Designing a nanobody against a Tox-REase-3 domain

The target is a Tox-REase-3 domain-containing protein from Gammaproteobacteria, possibly just one domain of it: MPKSGKEHGEVGKQYEVDVREKTGGQSEIIDDKEIDSVTDEALIQAKDSNSAIYKPQNFLNKKTRNQIKNTIKMAAERNKHAEFWFKKEPHPDILQYIEEKGGKVIVWSKE

The starting nanobody, numbered sequentially along the chain: QVQLQESGGGLVQAGGSLRLSCAASGNTSSINQMGWYRQAPGKEREFVAAINRSGYPIYADSVKGRFTISRDNAKNTVYLQMNSLKPEDTAVYYCASIYNGYWGQGTQVTVSS

Structure prediction before any mutation:
Amino acid sequence: MPKSGKEHGEVGKQYEVDVREKTGGQSEIIDDKEIDSVTDEALIQAKDSNSAIYKPQNFLNKKTRNQIKNTIKMAAERNKHAEFWFKKEPHPDILQYIEEKGGKVIVWSKE
Amino acid sequence: QVQLQESGGGLVQAGGSLRLSCAASGNTSSINQMGWYRQAPGKEREFVAAINRSGYPIYADSVKGRFTISRDNAKNTVYLQMNSLKPEDTAVYYCASIYNGYWGQGTQVTVSS
């Protein structure tokens, strides 16, 4: 039996768990915004999305652009990095967007 | 391996302006984001503004519209133009390479009423 029906909507969140385990951080809500892993060194958002690979304009919608900018600002306020972890190499437009605003892109997979 | 040196602090009356500079020297190629933090007596150090190598600025809400951060990459120098100064802006202002752990010694800004 695959995962229970209650857990279907949470399949994409396994990457967040993997990243928290890898980085040793905790999930936190800061200023009503969820940060996937907070460490002494970084505020970390984890992304496991096919649109980050194939459809960068869909990935970089208003909500995602705001999350990126807000995470970077919150990290700077706390003298930390803002890191954006991708399970697979993101499209170059996404890398450029994040880095031009002061974020770091990390490509990492548990496997 | 990086030194940061602030300058431009001083005493100014409310409504006035000051321009702070932060010159970086040493192995500066690893520094992306630089910024300003300030600490008033009896208070925690707080974020003021940051700017990265591409020139993207970030401001604390309390200074937005009054302060402008800029940088000259050829001189490895970051500037903070502070306008419409208020007594609440009185603090020691520190330049920092964000996260990298490099801090200047601080420069005093005092705004009198």

The structures and binding effects described here, however plausible, were computed rather than measured.

The first step was N52→F in the nanobody's CDR2. N52 hydrogen-bonded to the backbone of target E100 and rested against G102. The variant was predicted to bind more weakly, and no reliable pose emerged. Phenylalanine cannot make that bond, and its ring may have been too bulky.

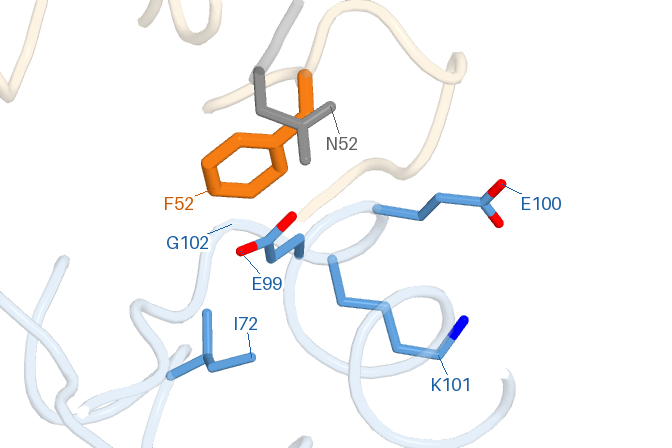
N52→F near target E100 and G102, with the old side chain gray, the new one orange and target residues blue. Here and below, any dashes link polar atoms that lie close in one sampled model; the discussion ignores those that don't recur across predictions.

Next came Q33→S in CDR1, where the glutamine only grazed target I72, K101 and G102. Predicted affinity fell sharply, and the placement became uncertain. Despite those faint contacts, a long side chain may fill space that serine leaves empty.

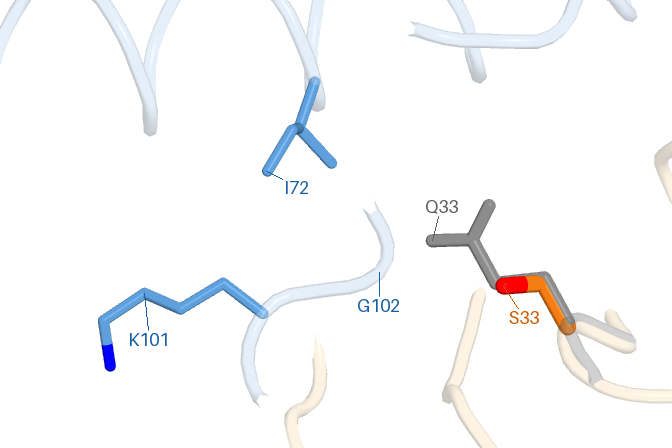
Q33→S laid onto the earlier pose, beside target I72, K101 and G102.

The third step combined Y56→N/Y59→I/I98→L. In CDR2, Y56 lay against target K101 and Y59 brushed K73, while I98 in CDR3 contacted A76 and N79. The result was a large predicted loss, with no dependable pose to show which change was responsible.

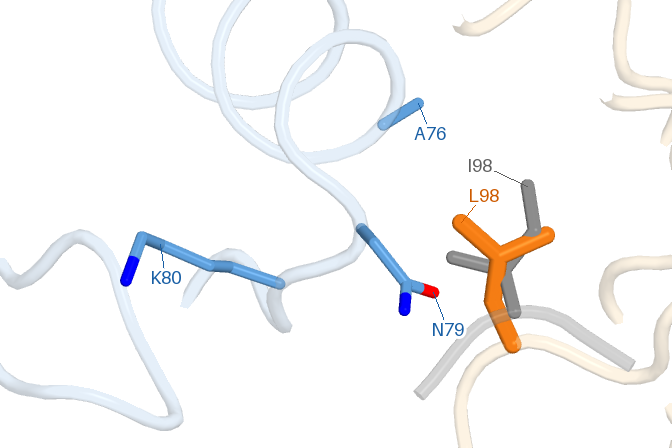
I98→L with target A76, N79 and K80.

Y99→W changed a CDR3 tyrosine that leaned on target H81. This design was predicted to bind much more tightly and became the current lead. Tryptophan kept H81 and also reached G103 and K104, although binder I98 eased away from A76. The broader ring probably covered more of the target's strands.

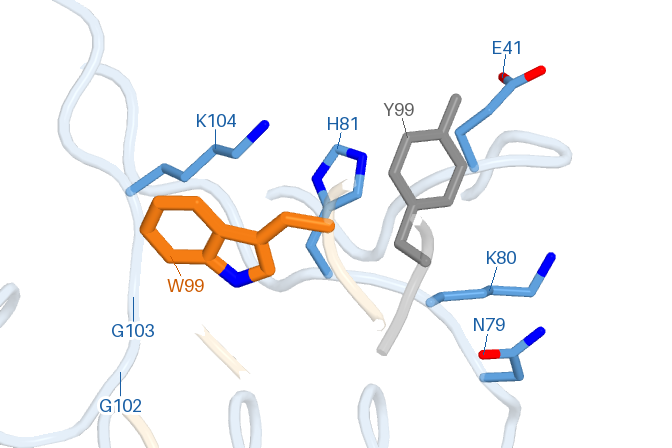
Y99→W among target residues including H81, G103 and K104.

A50→R/Y56→D/I58→V altered CDR2, where A50 skimmed target A76, Y56 met K101, and I58 sat against I72 and K73. The predicted effect was strongly negative, with no trustworthy pose. Crowding by arginine or removal of the tyrosine ring could each have contributed.

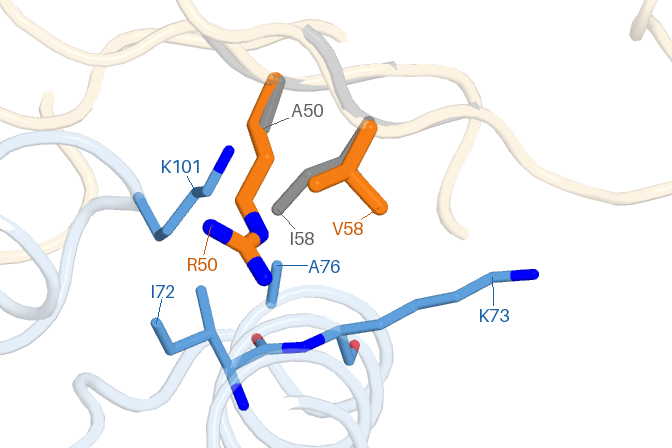
A50→R and I58→V laid onto the earlier pose, near target I72, K73 and A76.

Y56→R then replaced the ring beside target K101 on its own. The change was expected to hurt badly, and the binder found no convincing position. A tyrosine can lie along a lysine's hydrocarbon stem, whereas arginine offers less flat surface and brings a like charge.

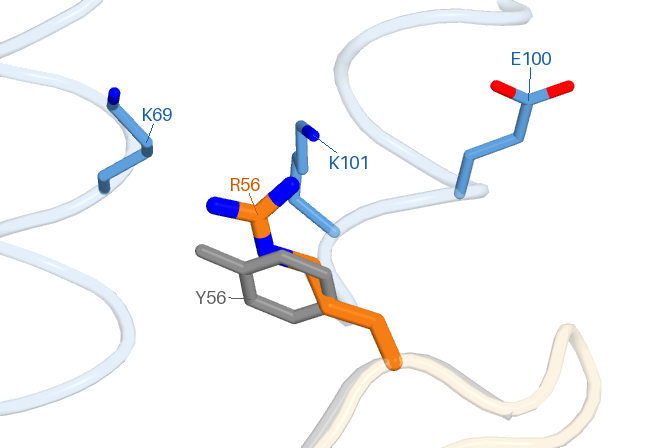
Y56→R laid onto the earlier pose, with target K69, E100 and K101.

The seventh step was I98→F. In the current lead, I98 made only glancing contact with target A76, K80 and H81. Predicted affinity dropped steeply. Phenylalanine settled against A76, but binder N52 and S54 lost hydrogen bonds to the backbone of target E99 and E100, respectively, and framework W103 left target N79. The ring may have levered the binder out of place.

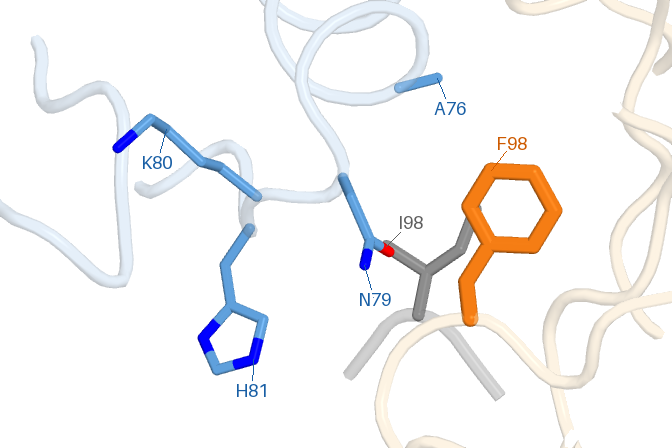
I98→F beside target A76, N79, K80 and H81.

A50→I/N52→H/I98→F changed two residues lightly touching target A76, plus N52, which bonded to the E99 and E100 backbone and contacted G102. The predicted effect was negative. H52 kept both bonds, I50 and F98 pressed on A76, and S54 added contact with E100. However, F98 also met target N79, while framework Y37 and W103 lost it, so the new packing may have come at the framework's expense.

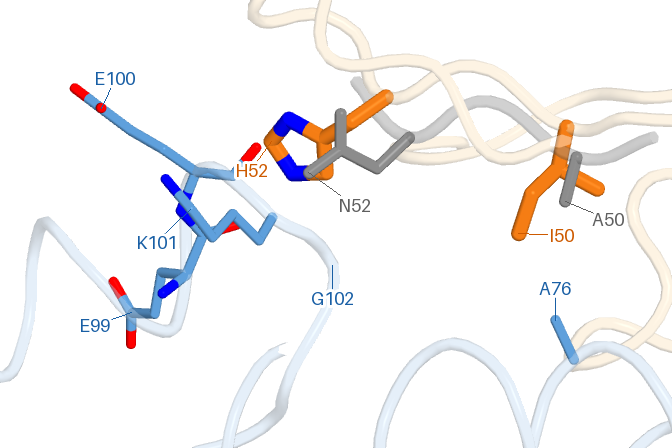
N52→H and A50→I with target A76 and E99 through G102.

N52→P/S54→Y/W99→Y replaced both residues bonding to the target's E99–E100 backbone, along with the ring covering H81, G103 and K104. The variant was predicted to bind far more weakly. Y99 formed hydrogen bonds with H81 and G102 but no longer covered G103. P52 contacted K101, Y56 lost it, and Y54 hardly reached the target. Both the missing CDR2 bonds and the smaller ring were plausible costs.

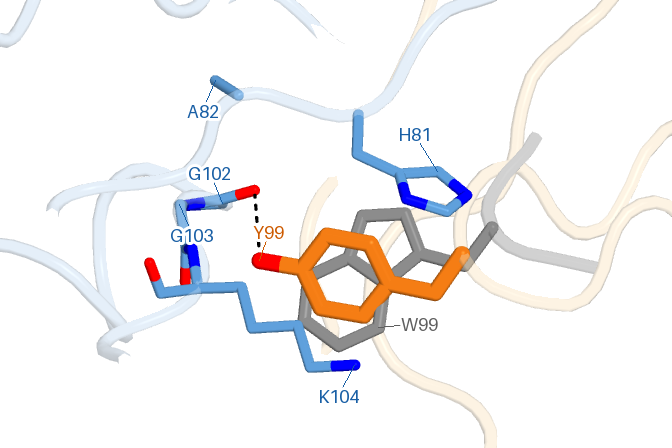
W99→Y near target H81, G102, G103 and K104.

The tenth step was I31→L/Q33→M/N52→A. In CDR1, I31 had no lasting target contact and Q33 brushed I72 and G102, while N52 held its bonds to E99 and E100. Predicted affinity rose greatly, making this the current lead. L31 still made no steady contact and A52 gave up the bonds, but M33 packed against target G102, S54 nestled against E100, and W99 gained a hydrogen bond to the G102 backbone. A small residue beside a flexible, nonpolar methionine may have allowed a closer fit, though no single change could be credited.

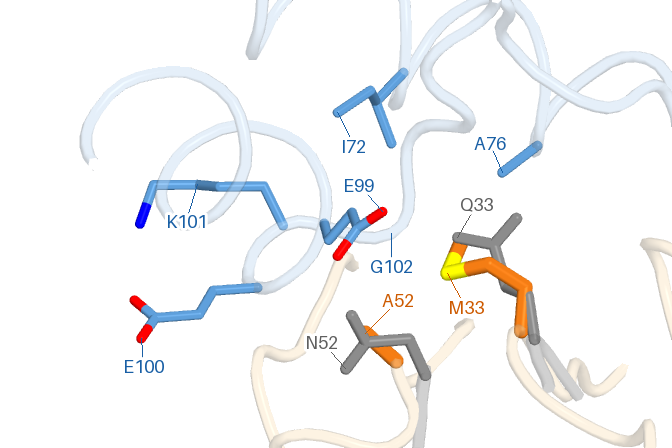
N52→A and Q33→M with target I72, A76 and E99 through G102.

Y56→G removed the side chain resting on target K101. A large predicted loss followed. Glycine made no stable contact, and the salt bridge from framework D61 to target K73 also disappeared, suggesting that the tyrosine helped steady the wider interface.

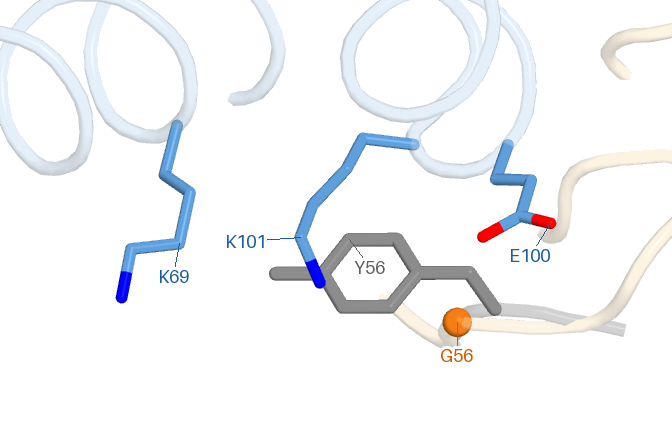
Y56→G beside target K69, E100 and K101.

In S54→E/Y56→D/I98→L, the old residues were the serine bonded to target E100, the tyrosine on K101, and the isoleucine skimming A76 and N79 through H81. The combination was expected to hurt considerably. E54 touched E100 without the hydrogen bond, and D56 failed to engage K101 despite its opposite charge. L98 contacted A76 and bonded to H81 through its backbone, but the I58–I72, D61–K73 and W99–H81 binder–target contacts vanished. Losing the tyrosine ring was probably part of the cost.

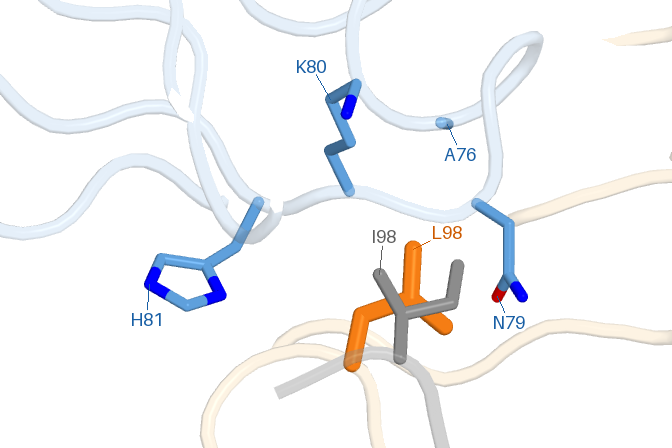
I98→L near target A76, N79, K80 and H81.

S54→H/I58→D/I98→T changed the same serine and CDR3 isoleucine, plus I58, which lay on target I72 and K73. Predicted binding was much weaker, and the pose was unresolved. Putting a charge against nonpolar I72 was one possible cause among the three changes.

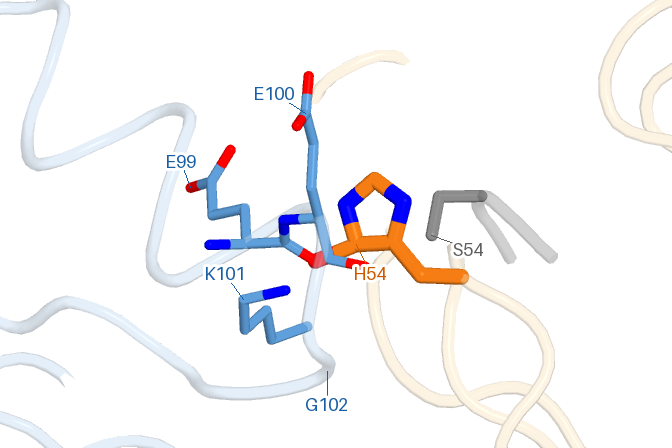
S54→H with target E99 through G102.

A52→Y enlarged a residue that just touched target E100, K101 and G102. Predicted affinity fell a long way. Tyrosine packed against all three and I98 reached N79, but I58 lost target I72, and W99 lost both G103 and its bond to G102. As with phenylalanine here, the ring probably took up too much room.

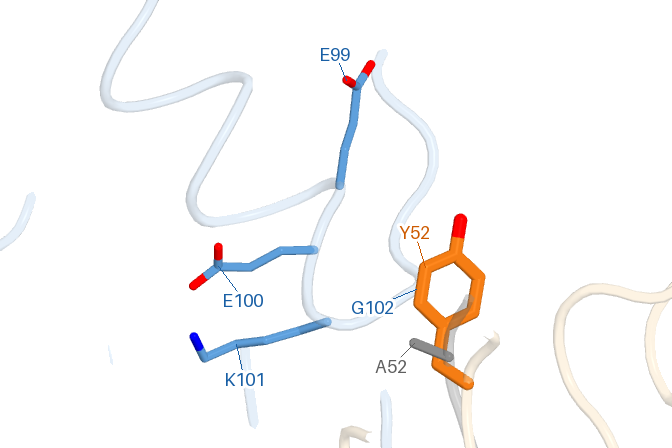
A52→Y against target E99 through G102.

I58→V trimmed one carbon from the side chain on target I72 and K73. Predicted affinity was essentially unchanged, and the current lead stayed. Valine kept K73 but lost I72, A52 picked up K101, and W99 traded packing on H81 for a backbone hydrogen bond to it. A slightly smaller nonpolar residue seemed sufficient.

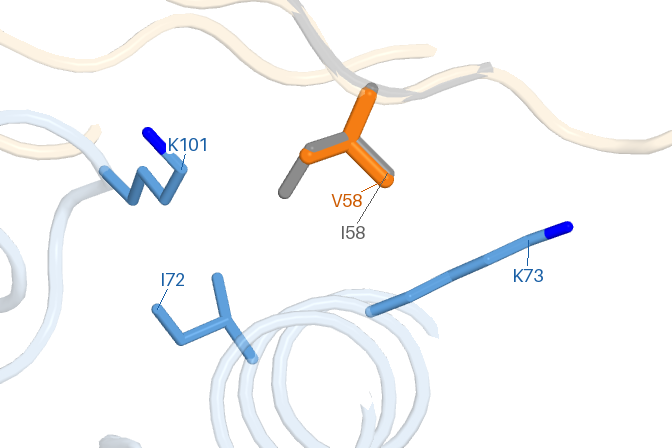
I58→V near target I72, K73 and K101.

M33→E put an acid in place of the methionine on target G102. The predicted effect was heavily negative. Glutamate only grazed I72, A76 and G102, and binder K64 ended up near the like-charged target K73. A charge was probably costly in this largely nonpolar spot.

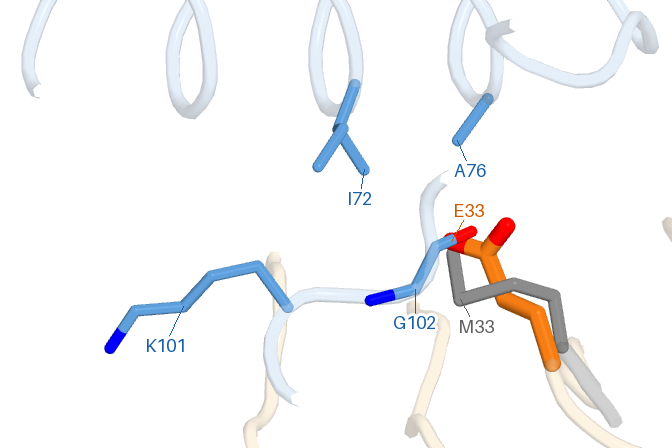
M33→E with target I72, A76, K101 and G102.

The best design came from the tenth step. It carried I31→L/Q33→M/N52→A/Y99→W, had a confidently modelled interface, and was predicted to bind much more tightly than the start.

Its sequence: QVQLQESGGGLVQAGGSLRLSCAASGNTSSLNMMGWYRQAPGKEREFVAAIARSGYPIYADSVKGRFTISRDNAKNTVYLQMNSLKPEDTAVYYCASIWNGYWGQGTQVTVSS

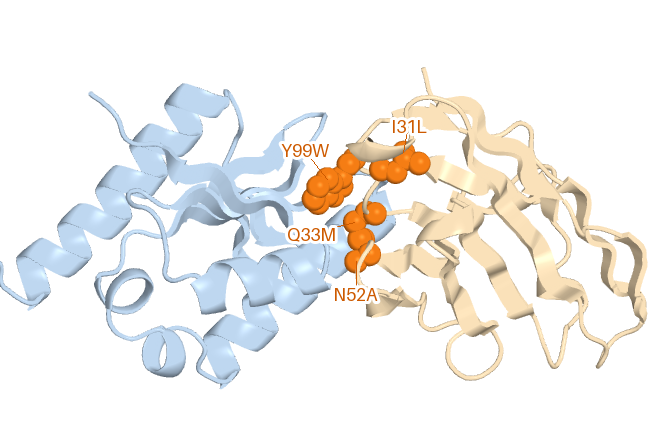
The final complex, with the target pale blue, the binder pale orange and side chains that differ from the start as orange spheres.

Against this target, the predictions favor a broad aromatic at binder position 99, with tryptophan covering target H81, G103 and K104, and a tyrosine at 56 against K101. They favor a long, uncharged side chain at 33 beside G102, a small one at 52, and a medium nonpolar one at 58. Serine at 54 supplied a hydrogen bond to the E100 backbone, though it was never changed alone. The framework, left unaltered, held the target's helix and the adjoining loop: Y37 and F47 at A76, Y37 and W103 at N79, and D61 at K73.

The predictions argue against rings at 52 or 98, serine or glutamate at 33, and giving up the ring at 56. Extra contacts at one position were a poor bargain when they came with the loss of established ones elsewhere.